# A nanobody against ribosomal protein bL28

The target was large ribosomal subunit protein bL28 from Mesorhizobium japonicum.

Target sequence: MSRTCELTAKAVQTGNNVSHANNKTKRRFLPNLVNVTLISEALNQNVRLRISANALRSVEHRGGLDAFLAKADVKELSQRARLLKKQIAKKLAEQVAA

Starting nanobody (the binder), numbered sequentially along the chain: QVQLVESGGGLVQAGGSLRLSCAASGRLGSGYSVGWFRQAPGKEREFVAAIYWQDDDEYYADSVKGRFTISRDNAKNTVYLQMNSLKPEDTAVYYCAAYDPSLLPRRRRSYLSYWGQGTQVTVSS

Computed backbone of the complex, before any changes:
Amino acid sequence: MSRTCELTAKAVQTGNNVSHANNKTKRRFLPNLVNVTLISEALNQNVRLRISANALRSVEHRGGLDAFLAKADVKELSQRARLLKKQIAKKLAEQVAA
Amino acid sequence: QVQLVESGGGLVQAGGSLRLSCAASGRLGSGYSVGWFRQAPGKEREFVAAIYWQDDDEYYADSVKGRFTISRDNAKNTVYLQMNSLKPEDTAVYYCAAYDPSLLPRRRRSYLSYWGQGTQVTVSS
Repeated sequence: MSRTCELTAKAVQTGNNVSHANNKTKRRFLPNLVNVTLISEALNQNVRLRISANALRSVEHRGGLDAFLAKADVKELSQRARLLKKQIAKKLAEQVAA
Repeated sequence: QVQLVESGGGLVQAGGSLRLSCAASGRLGSGYSVGWFRQAPGKEREFVAAIYWQDDDEYYADSVKGRFTISRDNAKNTVYLQMNSLKPEDTAVYYCAAYDPSLLPRRRRSYLSYWGQGTQVTVSS
């Protein structure tokens, strides 16, 4: 099971014992991932994703999944998110034509 | 604020190639896409290809994928469409447009989009 966020290219940190913030060192370097269902209006479907809390806040701040992906830098996206971006951007471009 | 000027259209035989250019005057924000659209007589305007200005990610309509290539010249503020293996069905007026892709689901022809005047491409059989 991957512990990688399905939107942003953010990997789980391992093996690093960071005691400067915590004198009672615990092995908790994993980002919190949540399972969410986000709506894509461009694709007219619900998309189930396992993503970090930071990614979810970014989606909410940007006004939803489509808006988040439309302006996201492709190099900062996970592979799944890059595929979603391709589909969504293509649908949006088709709407510009209409 | 932004003007787009297409060039490179013309008459070509089926199987031939053309390269269209779209020169942008003015500053186009990194959050815009620039793309090519076409309209054949009696048909609705359709998407052909686009490039996202910030990261150069490319998008193609299924009917042209593998035959057309979009690119840009950063120094000249210009977008190109290389059209290979042209077919009579590619005959159309080709328009260049710049648009903000994050605004489109809100039903906006009047949203931040800029359009060129178009250039005719004719592919004879």

All structures and binding outcomes here were computed, and none was measured.

## The CDR2 and CDR3 loops

Step 1 introduced Asp57Pro/Tyr99Arg/Pro101Leu/Ser102Thr into the binder, and predicted affinity was far lower. In the starting design, Asp57 in CDR2 formed a salt bridge with target Lys86. In CDR3, Tyr99 lay against target Ala93 and Val96, Pro101 against Ala70, and Ser102 against Ala67 and Lys71. The variant could not be placed reliably on the target, so no single change could be blamed.

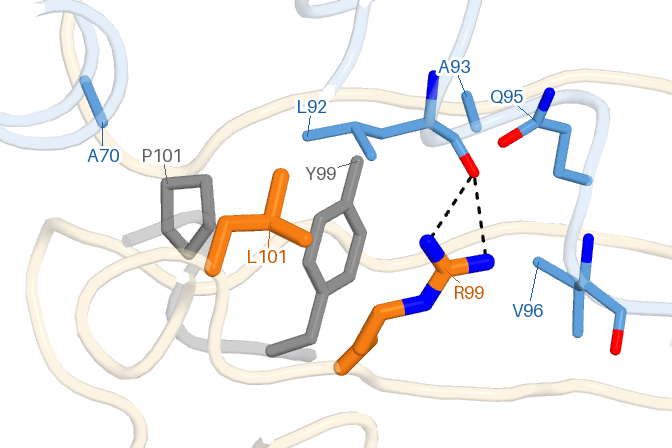
Tyr99Arg and Pro101Leu near target Ala70, Ala93 and Val96, with old side chains gray, new ones orange and target residues blue. Only one of the repeated predictions is pictured each time, with dashes for its possible hydrogen bonds; the text goes by what most predictions agree on, which may be fewer bonds.

Step 2, Tyr52Arg/Asp57Tyr/Tyr59Gln/Tyr99Arg, also ranked far worse and gave no dependable binding geometry. Binder Tyr52 had hydrogen-bonded to the backbone of target Lys71, and binder Tyr59 had rested on target Lys86 and Ala89. Removing an acid and adding arginines plausibly suited this lysine-rich surface poorly.

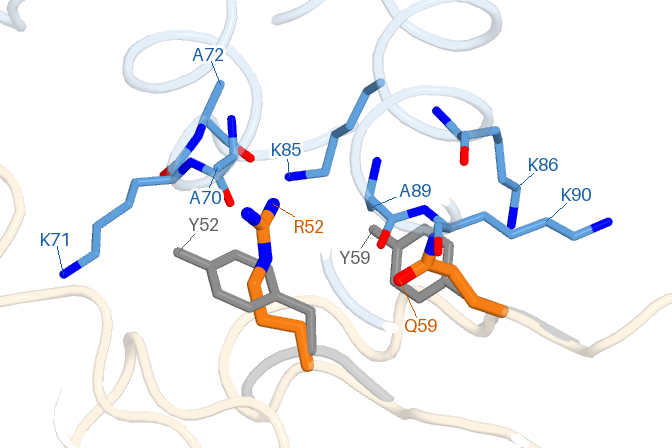
Tyr52Arg and Tyr59Gln overlaid on the earlier pose, near target Lys71, Lys86 and Ala89.

Tyr52Gln/Asp57Tyr/Glu58Gly/Tyr99Ile underperformed in silico at step 3. Binder Gln52 hydrogen-bonded to target Lys85 instead of Lys71. Binder Tyr57 gave up the salt bridge for packing against target Val74, Lys85 and Lys86 and a hydrogen bond to the Arg82 backbone. Binder Gly58 lost the backbone hydrogen bond to target Lys86, and Ile99 reached target Ala93 but not Val96. The new contacts apparently did not repay these losses.

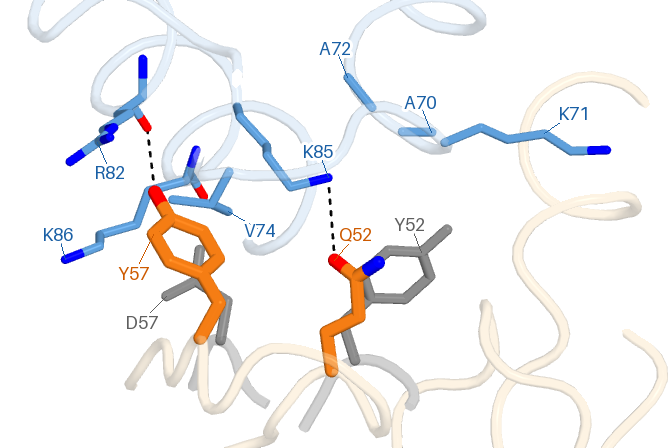
Asp57Tyr and Tyr52Gln near target Lys71, Val74, Arg82, Lys85 and Lys86.

In step 4, the predicted effect of Ser102Pro alone was strongly negative. The serine had sat against target Ala67 and Lys71, whereas the proline variant had no reliable pose. Proline restricts the backbone and lacks an amide hydrogen, so it may have distorted CDR3. The starting design remained the incumbent, the best design so far.

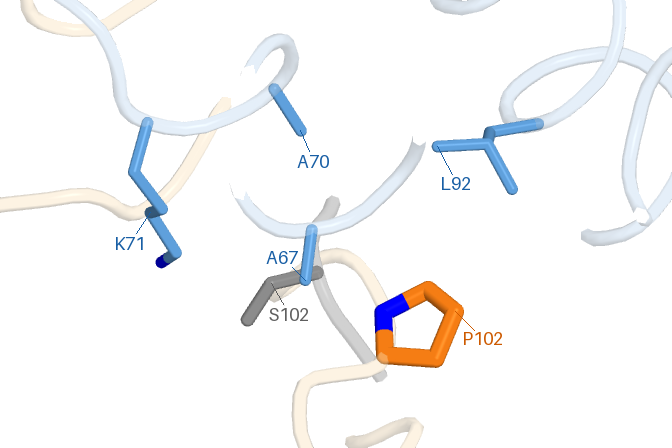
Ser102Pro near target Ala67, Ala70 and Lys71.

Step 5, Tyr52Phe/Glu58Asp, ranked better and became the incumbent. Without its hydroxyl, the binder's ring at 52 left target Lys71 and settled against Lys85 and Ala89, a reasonable setting for a nonpolar group. Binder Asp58 kept the backbone hydrogen bond to target Lys86 and added a salt bridge to it. Elsewhere, binder Asp57 gained a salt bridge to target Arg82, while binder Asp100 lost one to target Lys71.

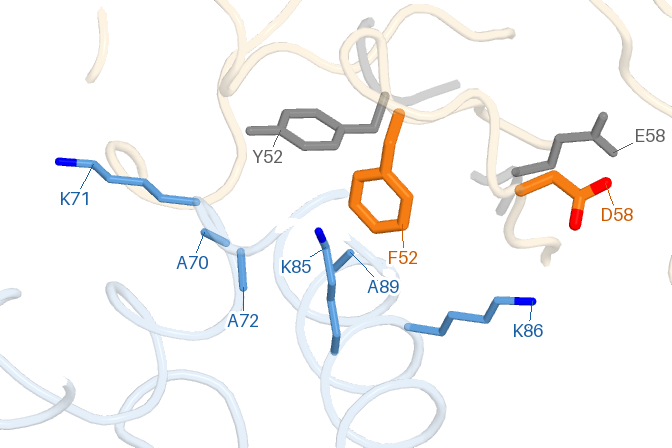
Tyr52Phe and Glu58Asp near target Lys71, Lys85, Lys86 and Ala89.

## CDR1 and the middle of CDR3

Gly31Thr/Leu104Ile/Pro105Ile/Arg108Lys outperformed the incumbent in silico at step 6 and was carried forward. Binder Thr31 in CDR1 now met target Lys71, and binder Ile105 lay against target Asp66, Ala67 and Leu92. Neither predecessor had made steady contact in the incumbent. Binder position 104 still only grazed the target, and 108 stayed clear. The added packing at 31 and 105 was a likely source of the gain, although neither change was tested alone.

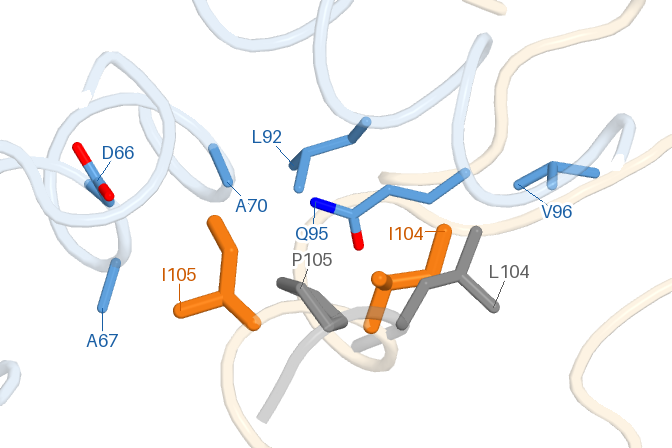
Pro105Ile and Leu104Ile near target Asp66, Ala67, Leu92 and Val96, with the old binder overlaid on the new pose.

Step 7, Arg107Ser, left predicted affinity essentially unchanged and was not kept. Neither side chain held a lasting contact with the target, which probably explained why the charge was dispensable.

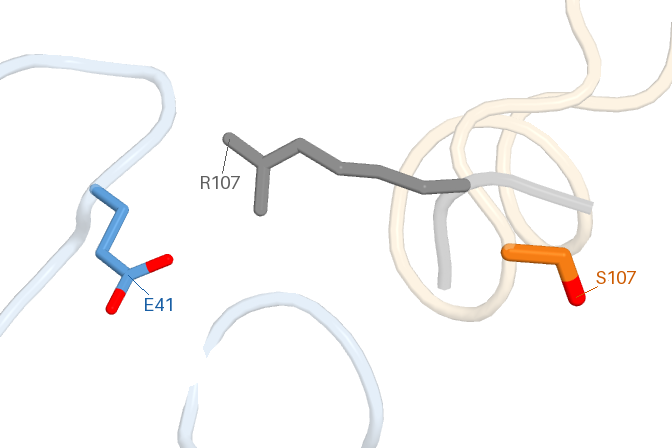
Arg107Ser, shown with target Glu41.

## CDR2 and the basic helix

Step 8, Thr31Ser/Phe52Trp/Asp55Ser/Asp57Asn, was computed to be highly unfavorable. Binder Trp52 still covered target Lys85 and Ala89, but Ser31 only brushed target Lys71. Binder Ser55 lost the hydrogen bond that aspartate had made to the backbone of target Val74. Binder Asn57 touched target Val74 and Lys86 but, being neutral, could not keep the salt bridge. Weaker polar anchoring was one plausible cause.

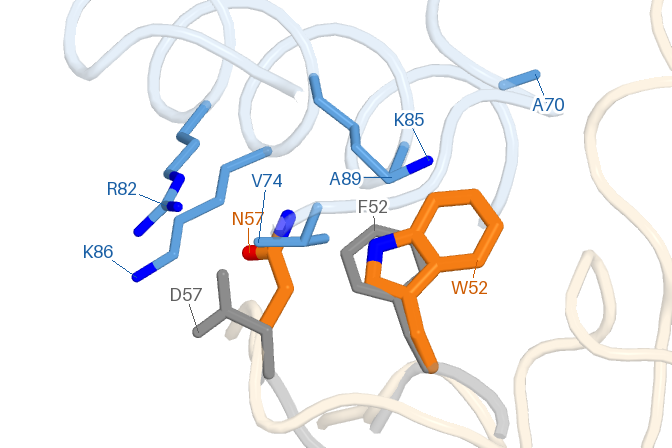
Phe52Trp and Asp57Asn near target Val74, Lys85, Lys86 and Ala89.

Step 9 restored the starting residues with Phe52Tyr/Asp58Glu and ranked far worse. Binder Tyr52 occupied the same site on target Lys85 and Ala89, but Glu58 lost the backbone hydrogen bond to target Lys86. Binder Phe37 also left target Ala93, and binder Tyr59 left target Lys90, suggesting a wider shift in fit.

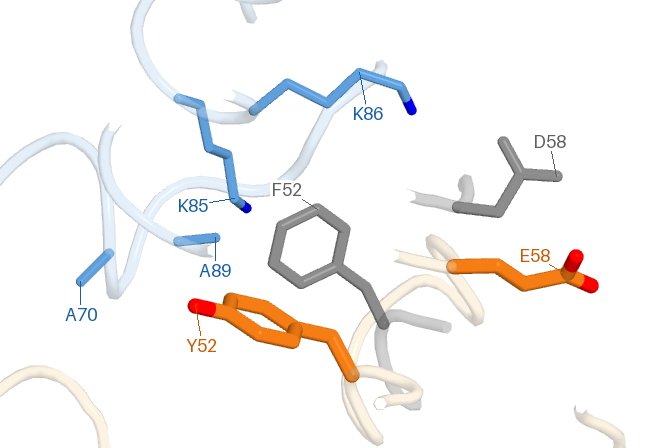
Phe52Tyr and Asp58Glu near target Lys85, Lys86 and Ala89.

With Asp58Glu alone, in step 10, predicted affinity was lower, though less markedly. The backbone hydrogen bond to target Lys86 survived, but binder Thr31, Phe37 and Phe52 lost contact with target Lys71, Ala93 and Ala89, respectively. Both acids carry the same charge, so the shorter one seemed to seat the binder better. The larger drop in step 9 implied that phenylalanine at 52 mattered too.

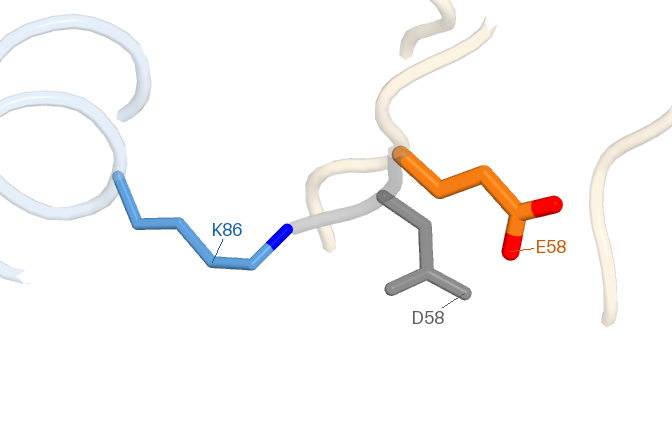
Asp58Glu beside target Lys86.

## Around target Ala67, Ala70 and Lys71

The predicted effect of Ser102Leu in step 11 was positive, and this variant became the incumbent. The serine had touched target Ala70 and Lys71, and leucine extended that contact to Ala67. Small alanines and the aliphatic stem of a lysine offer a nonpolar surface, which leucine probably covered more fully. Binder Ile104 also settled against target Leu92, and binder Asp58 regained its intermittent salt bridge to target Lys86.

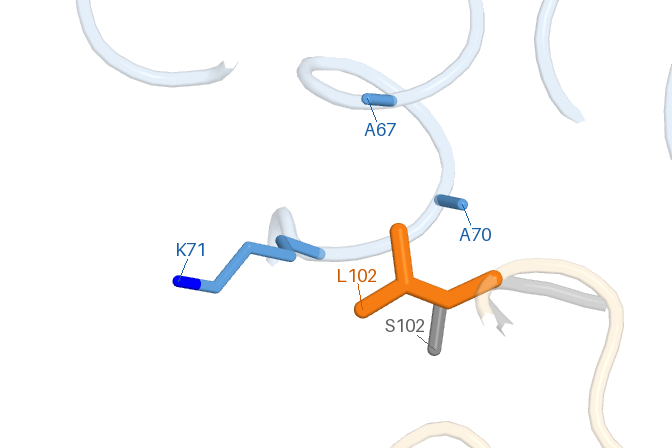
Ser102Leu against target Ala67, Ala70 and Lys71.

Step 12, Phe52Thr/Leu102Ser, underperformed badly in silico. Binder Thr52 made no steady contact where the ring had covered target Lys85 and Ala89, and Ser102 retained only target Lys71. Binder Asp57 also lost its salt bridge to target Arg82. Shrinking both hydrophobic side chains probably left too little nonpolar surface buried.

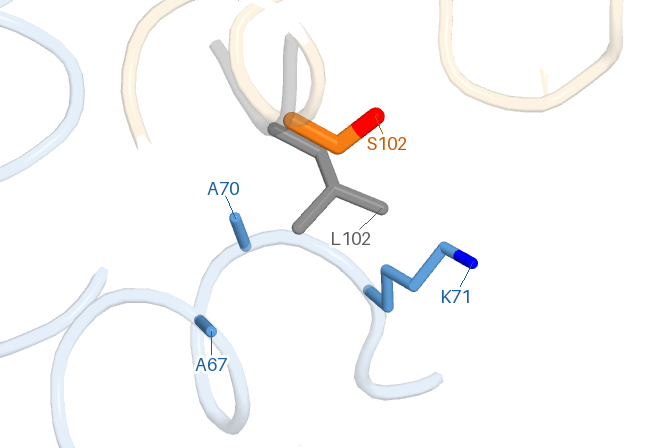
Leu102Ser near target Ala67, Ala70 and Lys71.

Thr31Ile, in step 13, made predicted affinity far lower. The threonine had rested on target Lys71, but the isoleucine variant yielded no trustworthy pose. Losing the hydroxyl may have mattered, although the contacts did not explain so large an effect.

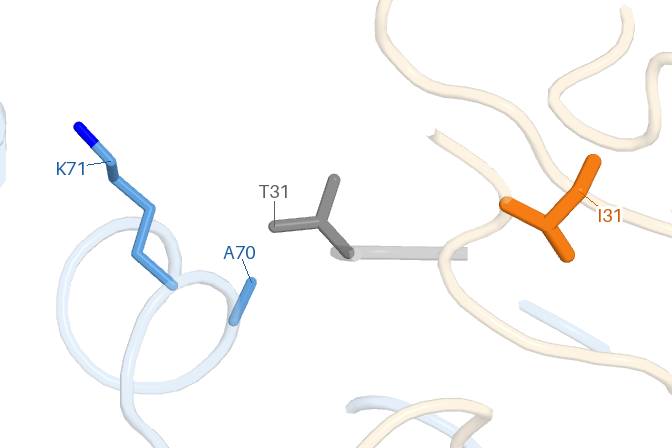
Thr31Ile overlaid on the earlier pose, near target Ala70 and Lys71.

## Across the CDRs

Step 14 combined Phe52Leu/Asp55Asn/Leu102Thr/Ile105Val and ranked far worse. Binder Leu52 only skimmed target Val74 and Lys85, Asn55 lost the hydrogen bond to the target Val74 backbone, and Thr102 no longer reached target Ala67. Binder Val105 kept the same partners as isoleucine. The salt bridges from binder Asp57 and Asp58 to target Lys86 also disappeared, so individually conservative changes seemed to have loosened the interface together.

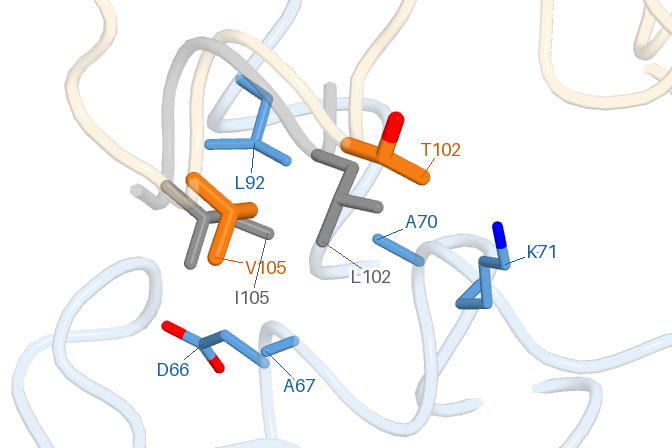
Ile105Val and Leu102Thr near target Asp66, Ala67, Ala70, Lys71 and Leu92.

Tyr99Phe/Arg106Leu was computed to be about neutral in step 15, and the incumbent stayed. Binder Phe99 lay on target Ala93 and Val96 as tyrosine had, suggesting that the hydroxyl added little. Binder Leu106 gave up a hydrogen bond to the backbone of target Arg62 but also removed a positive charge near target Lys71. Those effects may have cancelled.

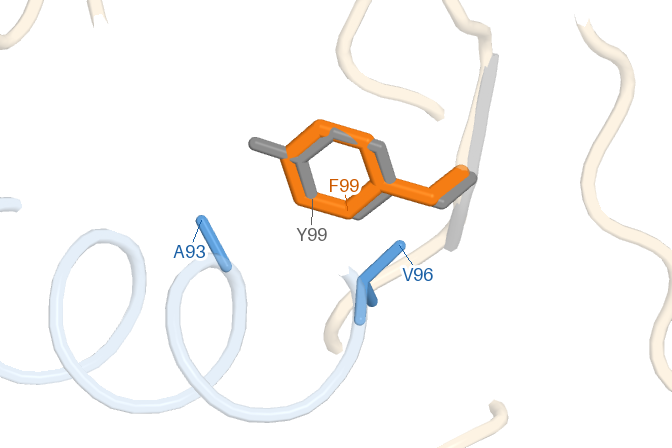
Tyr99Phe against target Ala93 and Val96.

In step 16, the predicted effect of Thr31Tyr/Asp55Lys/Asp57Glu/Leu102Glu was strongly negative. Binder Tyr31 still touched target Lys71. Binder Lys55 escaped the like charge of target Asp73 only to approach that of Lys85, and its hydrogen bond moved from the Val74 backbone to that of Lys71. Binder Glu57 paired with target Lys85 instead of Arg82 and Lys86. Binder Glu102 formed a salt bridge with target Lys71 but abandoned Ala67 and Ala70. The new charge pairs apparently could not replace the original fit.

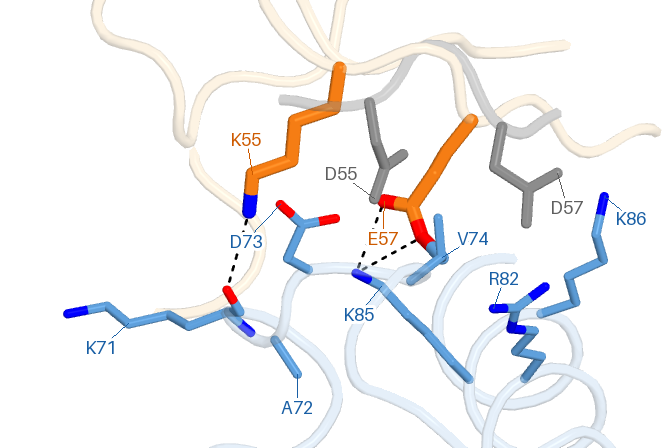
Asp55Lys and Asp57Glu near target Lys71, Asp73, Val74, Arg82, Lys85 and Lys86.

## What the target favored

The best design came from step 11 and carried Gly31Thr/Tyr52Phe/Glu58Asp/Ser102Leu/Leu104Ile/Pro105Ile/Arg108Lys. Its predicted affinity was far higher than that of the start, and its interface was modelled with confidence.

Final sequence: QVQLVESGGGLVQAGGSLRLSCAASGRLGSTYSVGWFRQAPGKEREFVAAIFWQDDDDYYADSVKGRFTISRDNAKNTVYLQMNSLKPEDTAVYYCAAYDPLLIIRRKRSYLSYWGQGTQVTVSS

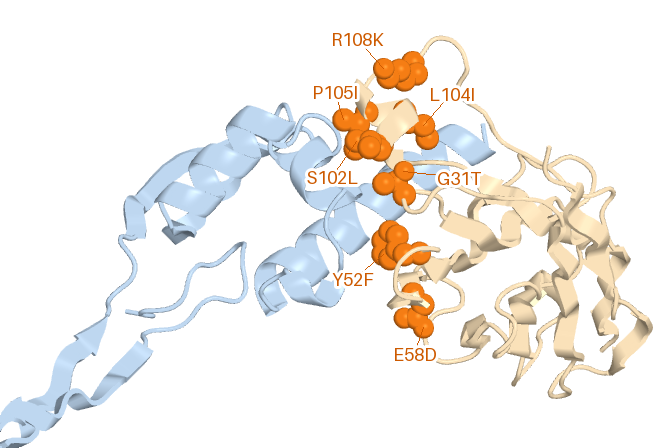
The final complex, with the target pale blue, the binder pale orange and the side chains that differ from the start shown as orange spheres.

The predictions favored an acidic CDR2 facing the target's basic helix, with binder Asp57 pairing with target Arg82 and Lys86, and the short Asp58 with Lys86. Binder Asp55 held the target Val74 backbone despite nearby Asp73, although its value, like that of Asp57, was never isolated.

They also favored nonpolar packing, with binder Phe52 on target Lys85 and Ala89, Leu102 on Ala67, Ala70 and Lys71, and Ile105 on Asp66, Ala67 and Leu92. Threonine suited binder position 31, beside target Lys71. An aromatic ring at binder position 99 covered target Ala93 and Val96, next to framework Phe37 and Trp115, while binder Tyr59 and Asp62 engaged target Lys90. Binder positions 106 and 107 appeared tolerant.

The predictions argued against proline at binder position 102, isoleucine at 31 and glutamate at 58. They also disfavored combinations that removed the CDR2 acids, brought in positive charge or shrank the hydrophobic side chains at 52 and 102.